The surface this antibody Fv covers on its target, a zinc finger protein from Saccharopolyspora, is made of strands and loops with a helical edge, and it mixes aromatic, aliphatic and charged side chains. All structures and outcomes here come from a structure prediction model, so real binding may differ.

Target sequence: MRETVYWLVGPGAKVRHAVEFAPGTFPGGQLLPTVCHRWIKVPFAGRGAAIDAITDRCHDCTDSVRPHQPCEVTWNA

Starting binder: VH: EVKLLESGPGLVAPSESLSITCTISGFSITKNYVSWIRQPPGKGLEWLGVIMRNGFTTFNSLFKSRLSITRDNSKSQVFLEMDSLQTDDTAMYYCAKAGPNQPIAYWGQGTSVTVSS VL: EIVMTQSPKFMSTSIGDRVNITCKATQNIDDFVTWYQQKPGQSPQALIFLASKRATGVPARFTGSGSGTDFTLTINNVKSEDLADYFCLQSSSTTNTFGSGTKLEIK

Predicted starting complex, target first:
């Protein structure tokens, strides 16, 4: 079974970070660990298009994800 | 039920190495983050480092040159190694698991390490 | 590295009192602060996460406030079981830093 990682933009972030928990099962603002040992908040519903346009990914998260080849989901609240 | 149990040598002579085992049940160490923290007698908590899902490690810069964190996935064990111990490395050593809301959520009971001749 | 300066180091108080414990970060850490309680002979337990949110089972008399660099844990109506050491933790960076700790004693 492949694990799933979710690439999301926390409030105020400029890049996407990968988390291994489905963000929709958590309320906005909840703290989740990233795969690179940072911590981000689940984004709030109804985020604007500027947030959805952020496509750059955290380099440390990318390096952590690559060897495991998980199923990857771009999360847009 | 999440459980972490530390097991170490108790007494270590100065300049020797420390090895502590964290034995884990109730979660997968390849799907979670395990941190190491210590507490010298009567003093505060010192974060030592973490092993992440992919096996990568990050360490407190003050200890980085002396620390190693590894794991054995088949035994559900995480290991802390520390070189060149001195008397000020005397402390209670904890392993801990991160949670969704908390960077350090589930703590082991700790194991006491005394560095003395 | 982010340093967390915690004060006071010691506090002696009476049952029913209100206690404030502060942590100051050397740089902006938004609200990435967790407060821990460590009772004598026990491992630490989380009280407050994200600066102001109570962990499950934590009594309402524990509150957290602050953002940016200055953070406060407030204990209202202190009880005898609140005899403990208290620590803040920053989790804004890839490494974590604890505050130096506060020993709370009950008169």
């Amino acid at each position: 079974m492949r694990e799933t990682v979710y690439w999301l933009v926390g409030p105020g972030a400029k890049v996407r970070h990968a988390v291994e928990f489905a963000p929709g099962t958590f309320p906005g603002g909840q703290l989740l660990p990233t795969v690179c040992h940072r911590w981000i908040k689940v984004p709030f519903a109804g985020r604007g298009a500027a947030i959805d346009a952020i496509t750059d990914r955290c380099h440390d998260c990318t390096d952590s994800v690559r060897p495991h080849q998980p199923c990857e989901v771009t999360w847009n609240a | 039920e999440v459980k972490l149990l530390e097991s170490g040598p108790g007494l270590v002579a100065p300049s020797e190495s420390l090895s502590i085992t964290c034995t884990i049940s109730g979660f997968s160490i390849t799907k979670n983050y395990v941190s190491w923290i210590r507490q010298p007698p009567g003093k505060g908590l010192e974060w030592l480092g973490v092993i992440m899902r992919n096996g990568f490690t990050t360490f407190n810069s003050l200890f980085k040159s002396r620390l190693s964190i590894t794991r054995d996935n088949s035994k559900s064990q995480v290991f802390l190694e520390m070189d060149s111990l001195q008397t000020d490395d005397t402390a209670m050593y904890y392993c801990a698991k991160a949670g969704p809301n908390q960077p350090i959520a589930y703590w082991g009971q700790g194991t006491s390490v005394t560095v003395s001749s | 590295e982010i340093v967390m300066t915690q004060s006071p180091k010691f506090m002696s108080t009476s049952i029913g009192d209100r206690v404030n414990i502060t942590c100051k970060a050397t740089q902006n850490i938004d609200d990435f602060v967790t407060w821990y309680q460590q009772k004598p002979g026990q491992s630490p337990q989380a009280l407050i996460f994200l600066a102001s949110k109570r962990a499950t089972g934590v009594p309402a008399r524990f509150t957290g406030s602050g953002s940016g660099t200055d953070f406060t844990l407030t204990i209202n109506n202190v009880k005898s079981e609140d005899l403990a050491d208290y620590f803040c933790l920053q989790s804004s960076s890839t490494t974590n830093t604890f505050g130096s700790g506060t020993k709370l004693e009950i008169k």

Numbering is sequential along each chain. Binder residues are labelled VH or VL, and all others belong to the target. At the start, VH Tyr33, Trp47, Val50 and Met52 gather around His37, while VH Ala98 and Pro103 and VL Phe32 and Ser91 meet Trp39. Salt bridges join VH Arg53 to Glu20 and VL Asp31 to Lys41. Each trial is built on, and compared with, the best design so far, called the template.

Applied to the starting binder, glutamine in place of VH Asn54 is predicted to benefit binding. The asparagine only grazes His68. The glutamine lies against Glu3 and Glu20, hydrogen bonds to the backbone of Thr4, and bonds to Glu20 through both side chain and backbone. An extra methylene probably brings the amide within reach of these partners. This variant becomes the template.

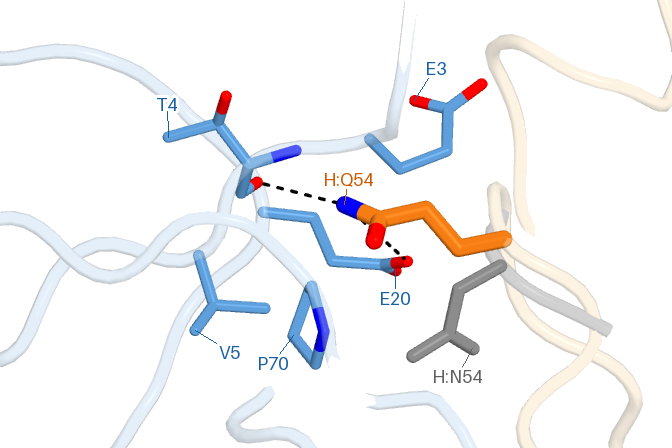
Glutamine in place of VH Asn54 near Glu3, Thr4 and Glu20, with the old binder laid onto the new pose, the old side chain gray, the new one orange and target residues blue. Each close-up shows one of several predicted models, with close polar atoms joined by dashes; only those that persist from model to model count as bonds in the text.

According to the prediction, the variant with lysine in place of VH Pro103 and phenylalanine in place of VL Asn96 binds worse than the template. The proline rests against Leu31 and Trp39, and the asparagine sits at the fringe of His37 and Trp39. The variant cannot be placed reliably, so its contacts are unknown. A charge beside hydrophobic residues or the added bulk could be responsible.

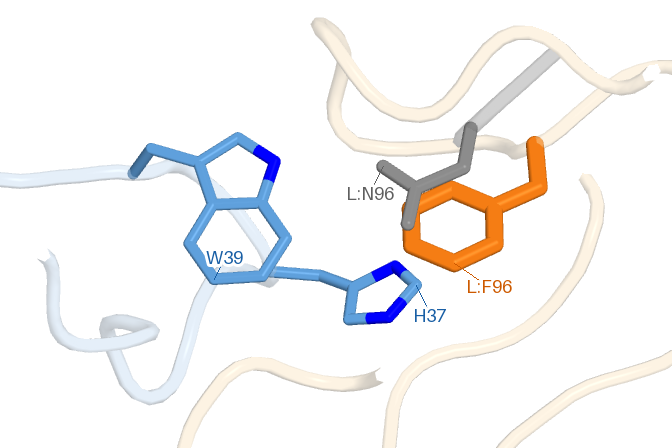
Phenylalanine in place of VL Asn96, with His37 and Trp39.

For tryptophan in place of VH Tyr33, the computed call is that binding is sharply down. The tyrosine hydrogen bonds to Glu20 and lies against Phe21 and Pro33. No dependable pose emerges with tryptophan. Since this replacement is made alone, it suggests that the site needs a more particular fit than any aromatic ring can supply.

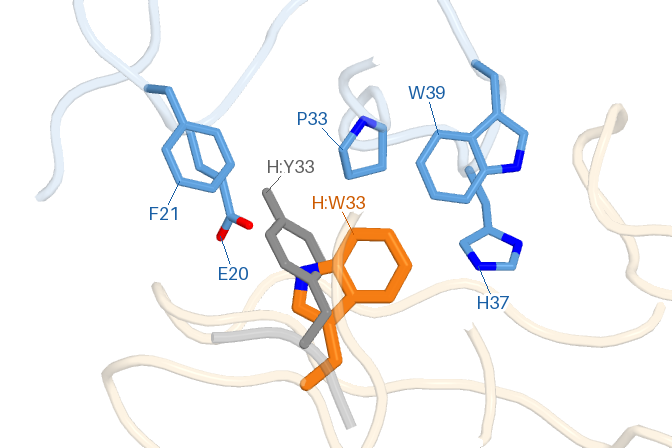
Tryptophan in place of VH Tyr33, with Glu20, Phe21, Pro33, His37 and Trp39.

With isoleucine in place of VL Phe32, the binder is expected to hold the target much more tightly. The phenylalanine touches Leu31 and Lys41, and the isoleucine keeps only Leu31. Elsewhere, VH Gln54 loses its side-chain bond to Glu20 and VH Phe56 leaves Val65. These losses do not explain the gain, though a compact aliphatic side chain may fit better beside Leu31. The isoleucine is carried forward.

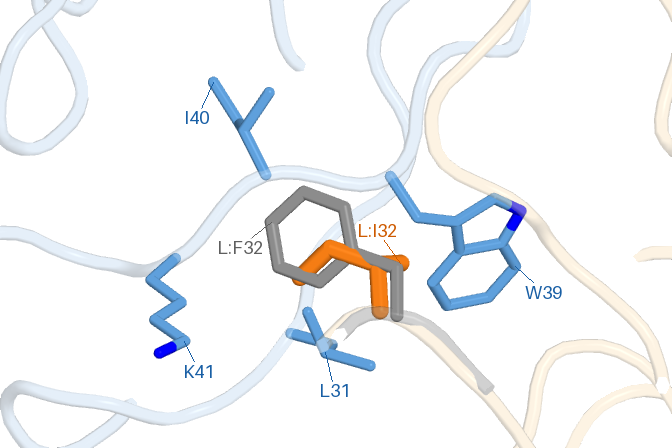
Isoleucine in place of VL Phe32, with Leu31, Trp39 and Lys41.

With asparagine in place of VH Arg53 and threonine in place of VL Ser92, the modelled complex is about equally stable. The asparagine keeps the arginine's contact and backbone hydrogen bond with Glu20 but loses Phe21. The threonine, like the serine, only brushes Arg38 and Trp39. The positive charge at VH position 53 thus appears dispensable. The template stays.

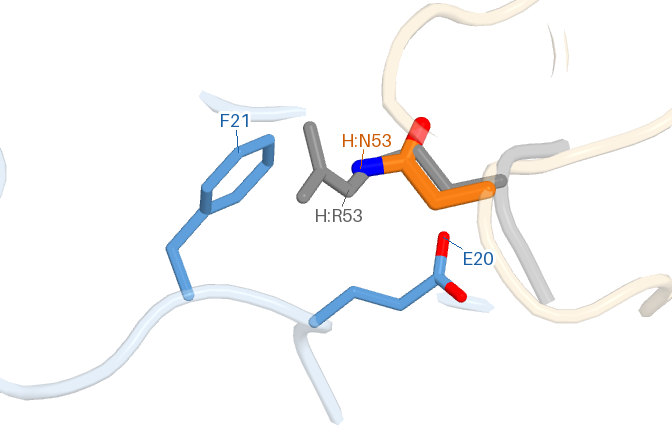
Asparagine in place of VH Arg53, with Glu20 and Phe21.

Together, tryptophan in place of VH Met52 and tyrosine in place of VH Gln102 are predicted to be highly detrimental. The tryptophan retains the methionine's contacts with Thr34, Val35 and His37, adds Pro33 and hydrogen bonds to the Val35 backbone. Position 102 remains marginal to Trp39. However, VH Tyr33 and Phe56 lose interactions with Glu20. The large ring may disturb its neighbours, although neither replacement is tested alone.

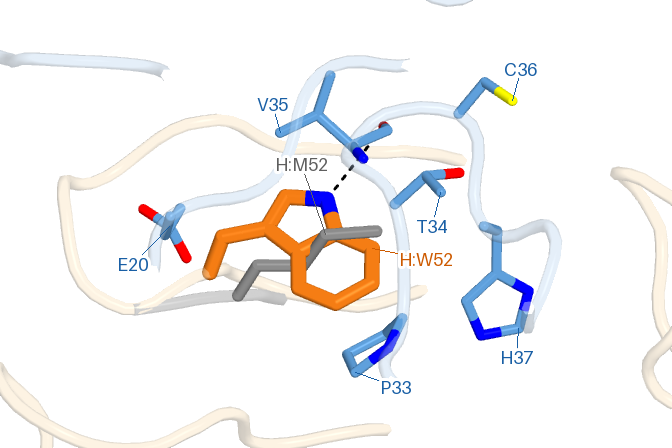
Tryptophan in place of VH Met52, with Pro33, Thr34, Val35 and His37.

The variant with asparagine in place of VH Tyr33 and tyrosine in place of VL Asn96 binds far worse than the template, according to the prediction. The new VL tyrosine turns a glancing approach to His37 and Trp39 into close contact and hydrogen bonds with both. The new VH asparagine loses Phe21 and scarcely reaches Glu20 or Pro33. Removing that ring plausibly costs more than the other adds, but the VL tyrosine may also crowd the site, since VH Met52 leaves His37.

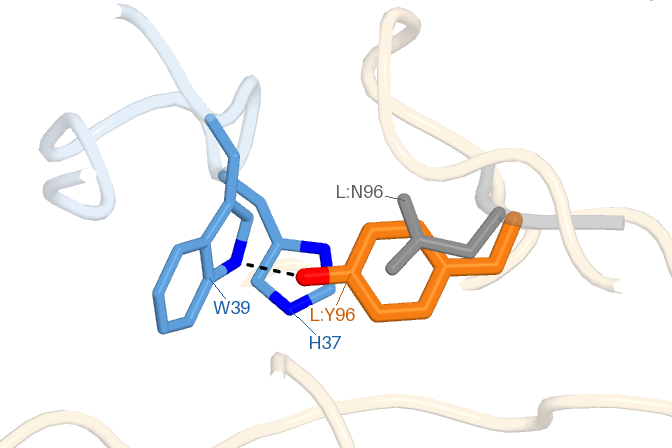
Tyrosine in place of VL Asn96, with His37 and Trp39.

The computed call for leucine in place of VH Gln54 and tyrosine in place of VH Phe56 is that binding is flat. The leucine still meets Glu3 and Glu20 and keeps the backbone bond to Glu20, but it cannot hydrogen bond to Thr4 as the amide does. The tyrosine preserves the ring's contacts with Val5, Val35, Ser64 and His68 while losing Glu20. Both replacements may be tolerated, or their effects may cancel. Neither is kept from this trial.

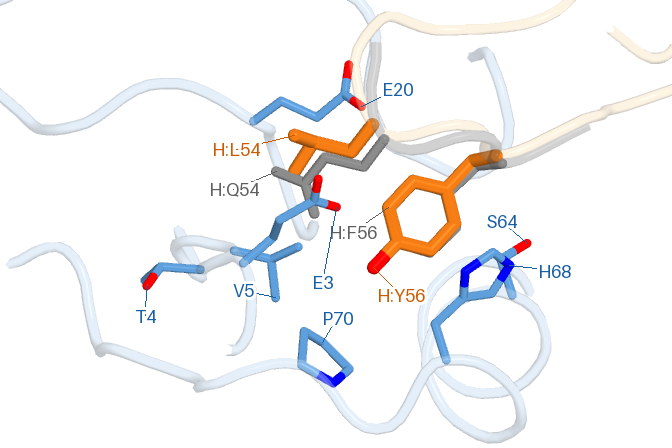
Leucine in place of VH Gln54 and tyrosine in place of VH Phe56, with Glu3, Thr4, Val5, Glu20, Ser64 and His68.

With alanine in place of VH Arg53 and serine in place of VL Asn96, the binder is expected to hold the target more tightly. The alanine gives up the arginine's side-chain contacts with Glu20 and Phe21 but keeps the backbone bond to Glu20. The serine withdraws from Trp39 and only skims His37. Some hydrogen bonds disappear, including that from VH Tyr33 to Glu20, while VH Gln54 gains one to the Glu20 backbone and VL Thr94 settles against Arg38 and Asp60. Smaller side chains may give their neighbours room. Both enter the template, with the credit undivided.

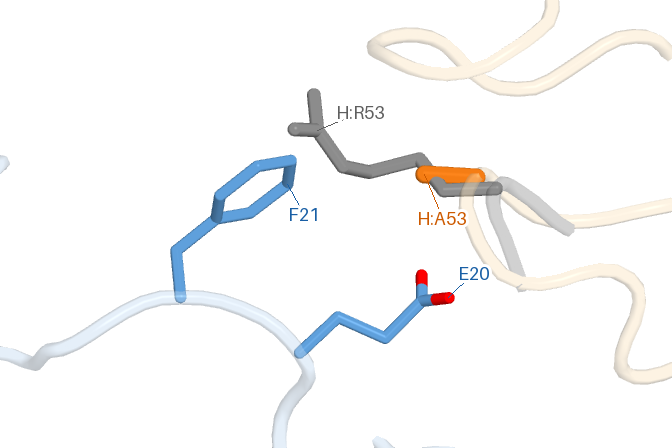
Alanine in place of VH Arg53, with Glu20 and Phe21.

With proline in place of VL Ser93, the modelled complex is much less stable. The serine hardly meets His37 and Arg38, whereas the proline presses against both, along with Pro33 and Trp39. But the binder shifts on the target, pulling VH Trp47 and Val50 off His37 and VH Met52 off Thr34. Proline restricts the backbone, and it probably gains its local contacts at the expense of the wider fit.

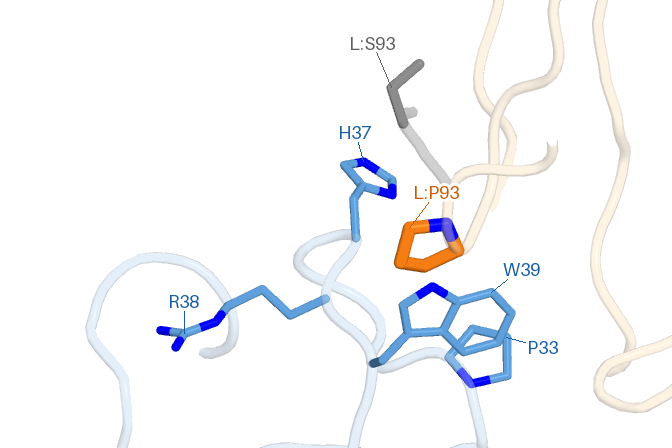
Proline in place of VL Ser93, with Pro33, His37, Arg38 and Trp39 and the old binder laid onto the new pose.

Applied together, glycine in place of VL Ser91 and proline in place of VL Ser92 are predicted to harm binding severely. The glycine preserves the backbone-to-backbone hydrogen bond with Trp39 but loses the serine's snug contact with it. The previously peripheral position 92 gains a backbone bond to Arg38, while VH Phe56 leaves Ser64. Lost cover over Trp39 or altered loop flexibility could account for the result.

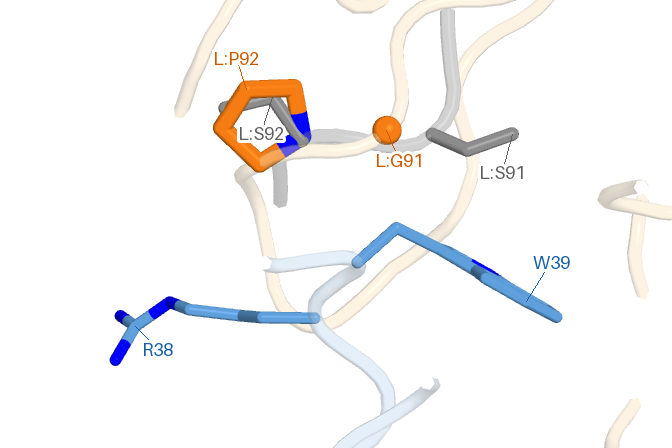
Glycine in place of VL Ser91 and proline in place of VL Ser92, with Arg38 and Trp39.

According to the prediction, the variant with tyrosine in place of VH Phe56 and threonine in place of VL Ser92 binds better than the template. The tyrosine meets the same partners as the phenylalanine, namely Val5, Glu20, Val35, Ser64 and His68, and the threonine stays at the margin of Arg38 and Trp39. The contacts do not explain the gain. Each replacement appears earlier in a different, neutral pair, so neither can claim it alone. Both are carried forward.

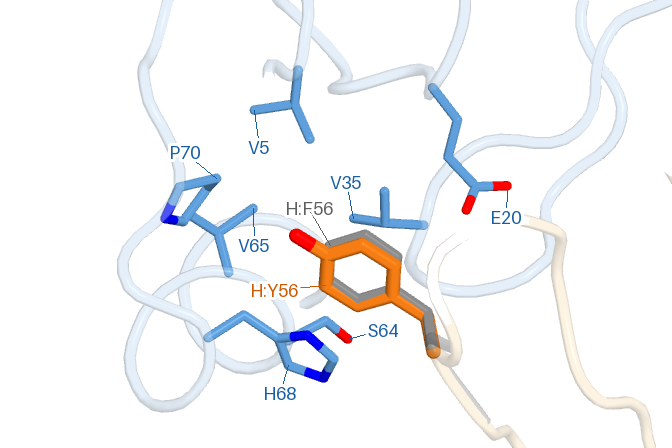
Tyrosine in place of VH Phe56, with Val5, Glu20, Val35, Ser64 and His68.

For asparagine in place of VH Tyr56 and proline in place of VL Asp31, the computed call is that binding is far down. The pair removes both a broadly engaged ring and the salt bridge to Lys41. The model finds no trustworthy arrangement for this variant, and either loss could be to blame.

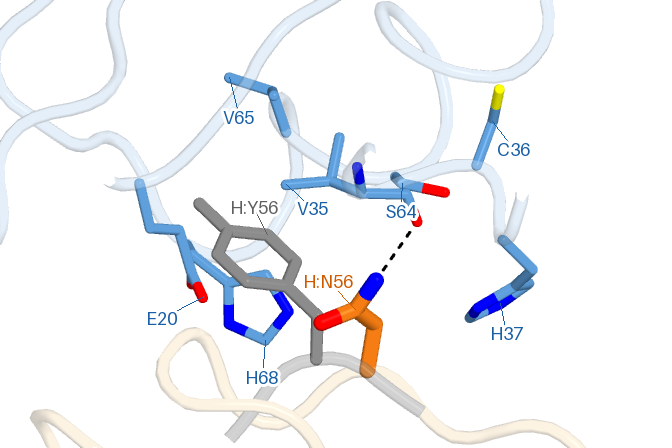
Asparagine in place of VH Tyr56, with Glu20, Val35, Ser64 and His68.

With leucine in place of VH Tyr56, the binder is expected to hold the target much less tightly. The leucine retains Val35, Ser64 and His68 but no longer reaches Val5 or Glu20, and VH Tyr33 loses Phe21 and Trp39. Made alone, this replacement suggests that hydrophobicity is not enough here, and that it takes an aromatic ring to span the patch.

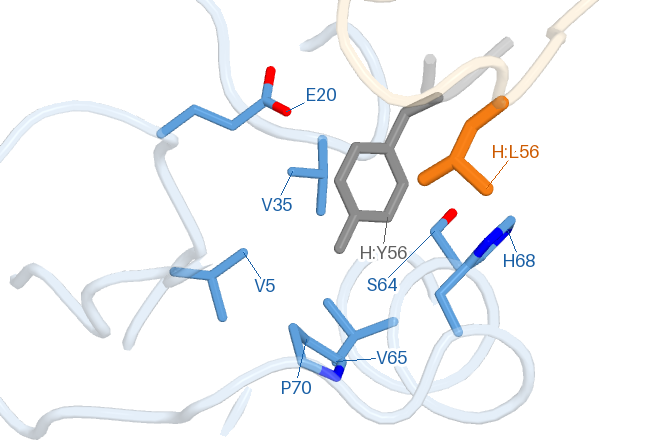
Leucine in place of VH Tyr56, with Val5, Glu20, Val35, Ser64 and His68.

With aspartate in place of VH Gln54 and valine in place of VL Thr92, the modelled complex is far less stable. The glutamine lies against Glu3 and Glu20 and bonds to the Thr4 and Glu20 backbones, while the threonine has little contact. The variant's pose is too uncertain to read. A short acidic side chain beside these glutamates is the likelier culprit, though the valine is not ruled out.

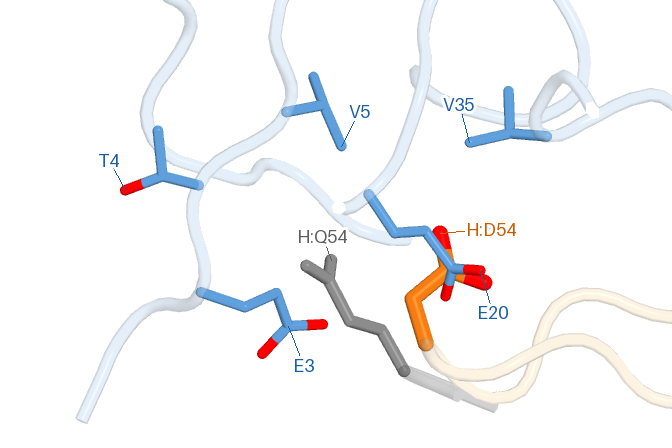
Aspartate in place of VH Gln54 near Glu3, Thr4 and Glu20, with the variant laid onto the earlier design's pose.

On its own, phenylalanine in place of VH Pro103 is predicted to be strongly detrimental. Both side chains touch Trp39, but with the phenylalanine, VH Tyr33 loses Trp39, VH Met52 loses Glu20 and VH Ala53 loses Phe21, despite new contacts elsewhere. The proline's compactness or its hold on the loop's shape may matter, which would also fit the result with lysine here.

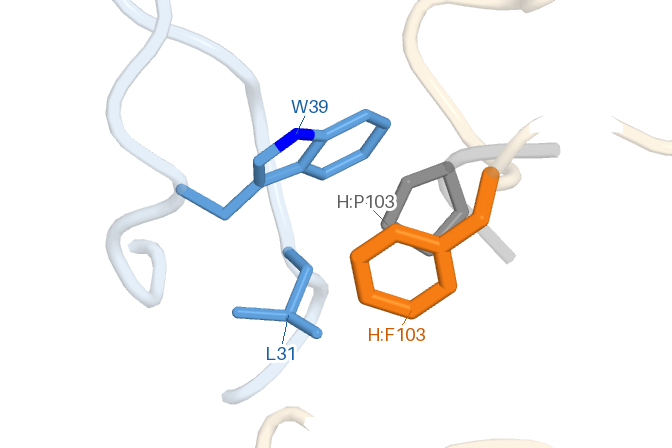
Phenylalanine in place of VH Pro103, with Leu31 and Trp39.

The variant with methionine in place of VH Tyr33 and arginine in place of VL Asp31 is predicted to bind far worse than the template. The methionine keeps Pro33 and Trp39 but loses Phe21. The arginine puts a positive charge beside Lys41, where the aspartate forms a salt bridge. The binder also changes position, and VH Tyr56 leaves Glu20. Repulsion and the missing ring may both contribute.

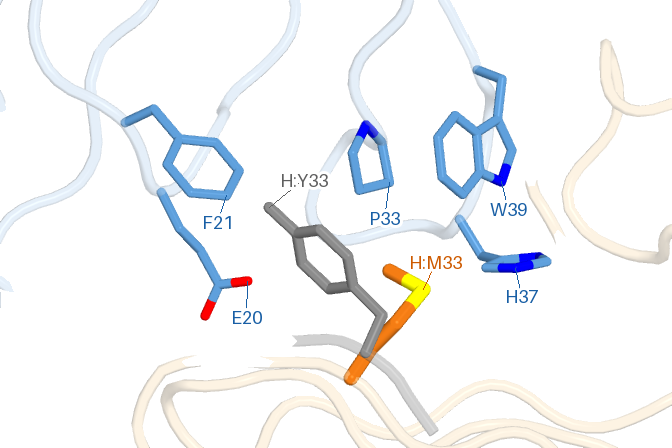
Methionine in place of VH Tyr33, with Phe21, Pro33 and Trp39.

The best design overall is the last template, which has a confidently modelled interface and is predicted to bind far better than the start. It differs by VH Ala53, Gln54 and Tyr56 and VL Ile32, Thr92 and Ser96.

Final sequence: VH: EVKLLESGPGLVAPSESLSITCTISGFSITKNYVSWIRQPPGKGLEWLGVIMAQGYTTFNSLFKSRLSITRDNSKSQVFLEMDSLQTDDTAMYYCAKAGPNQPIAYWGQGTSVTVSS VL: EIVMTQSPKFMSTSIGDRVNITCKATQNIDDIVTWYQQKPGQSPQALIFLASKRATGVPARFTGSGSGTDFTLTINNVKSEDLADYFCLQSTSTTSTFGSGTKLEIK

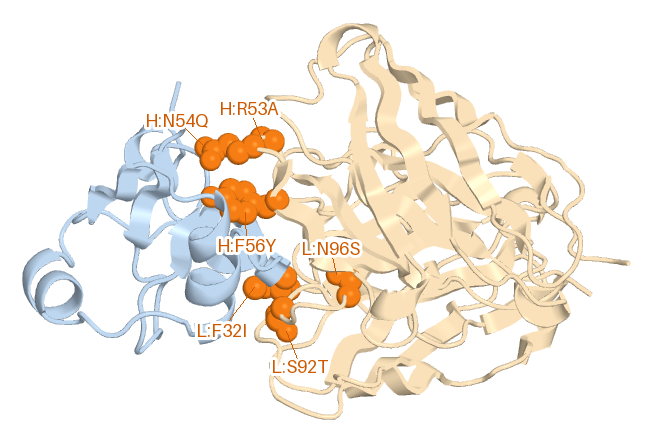
The whole final complex, with the target pale blue, the binder pale orange and side chains that differ from the start as orange spheres.

The predictions favor a binder that encloses His37 and Trp39 and reaches across to Glu20. VH Trp47, Val50 and Thr58 and the VL Thr94 backbone hold His37, with VH Met52 alongside, while the compact VH Ala98, VH Pro103 and VL Ser91 cover Trp39. The model prefers tyrosine at VH 33, linking Phe21, Pro33 and Trp39, and an aromatic ring at VH 56, stretching from Val5 to His68. Near Glu3 and Glu20 it favors a long, uncharged side chain such as glutamine at VH 54, and alanine suffices at VH 53. Against Leu31 it favors isoleucine at VL 32, and opposite Lys41 the best design keeps an acid at VL 31.

The model disfavors a bulky ring at VH 103, proline at VL 93, and the tested substitutes for VH Tyr33. Paired replacements add more tentative warnings against larger side chains at VH 52 and VL 96, glycine and proline at VL 91 and 92, and like charges facing the glutamates or Lys41. Extra contacts at one position are a poor guide to predicted binding when they unsettle the rest of the interface.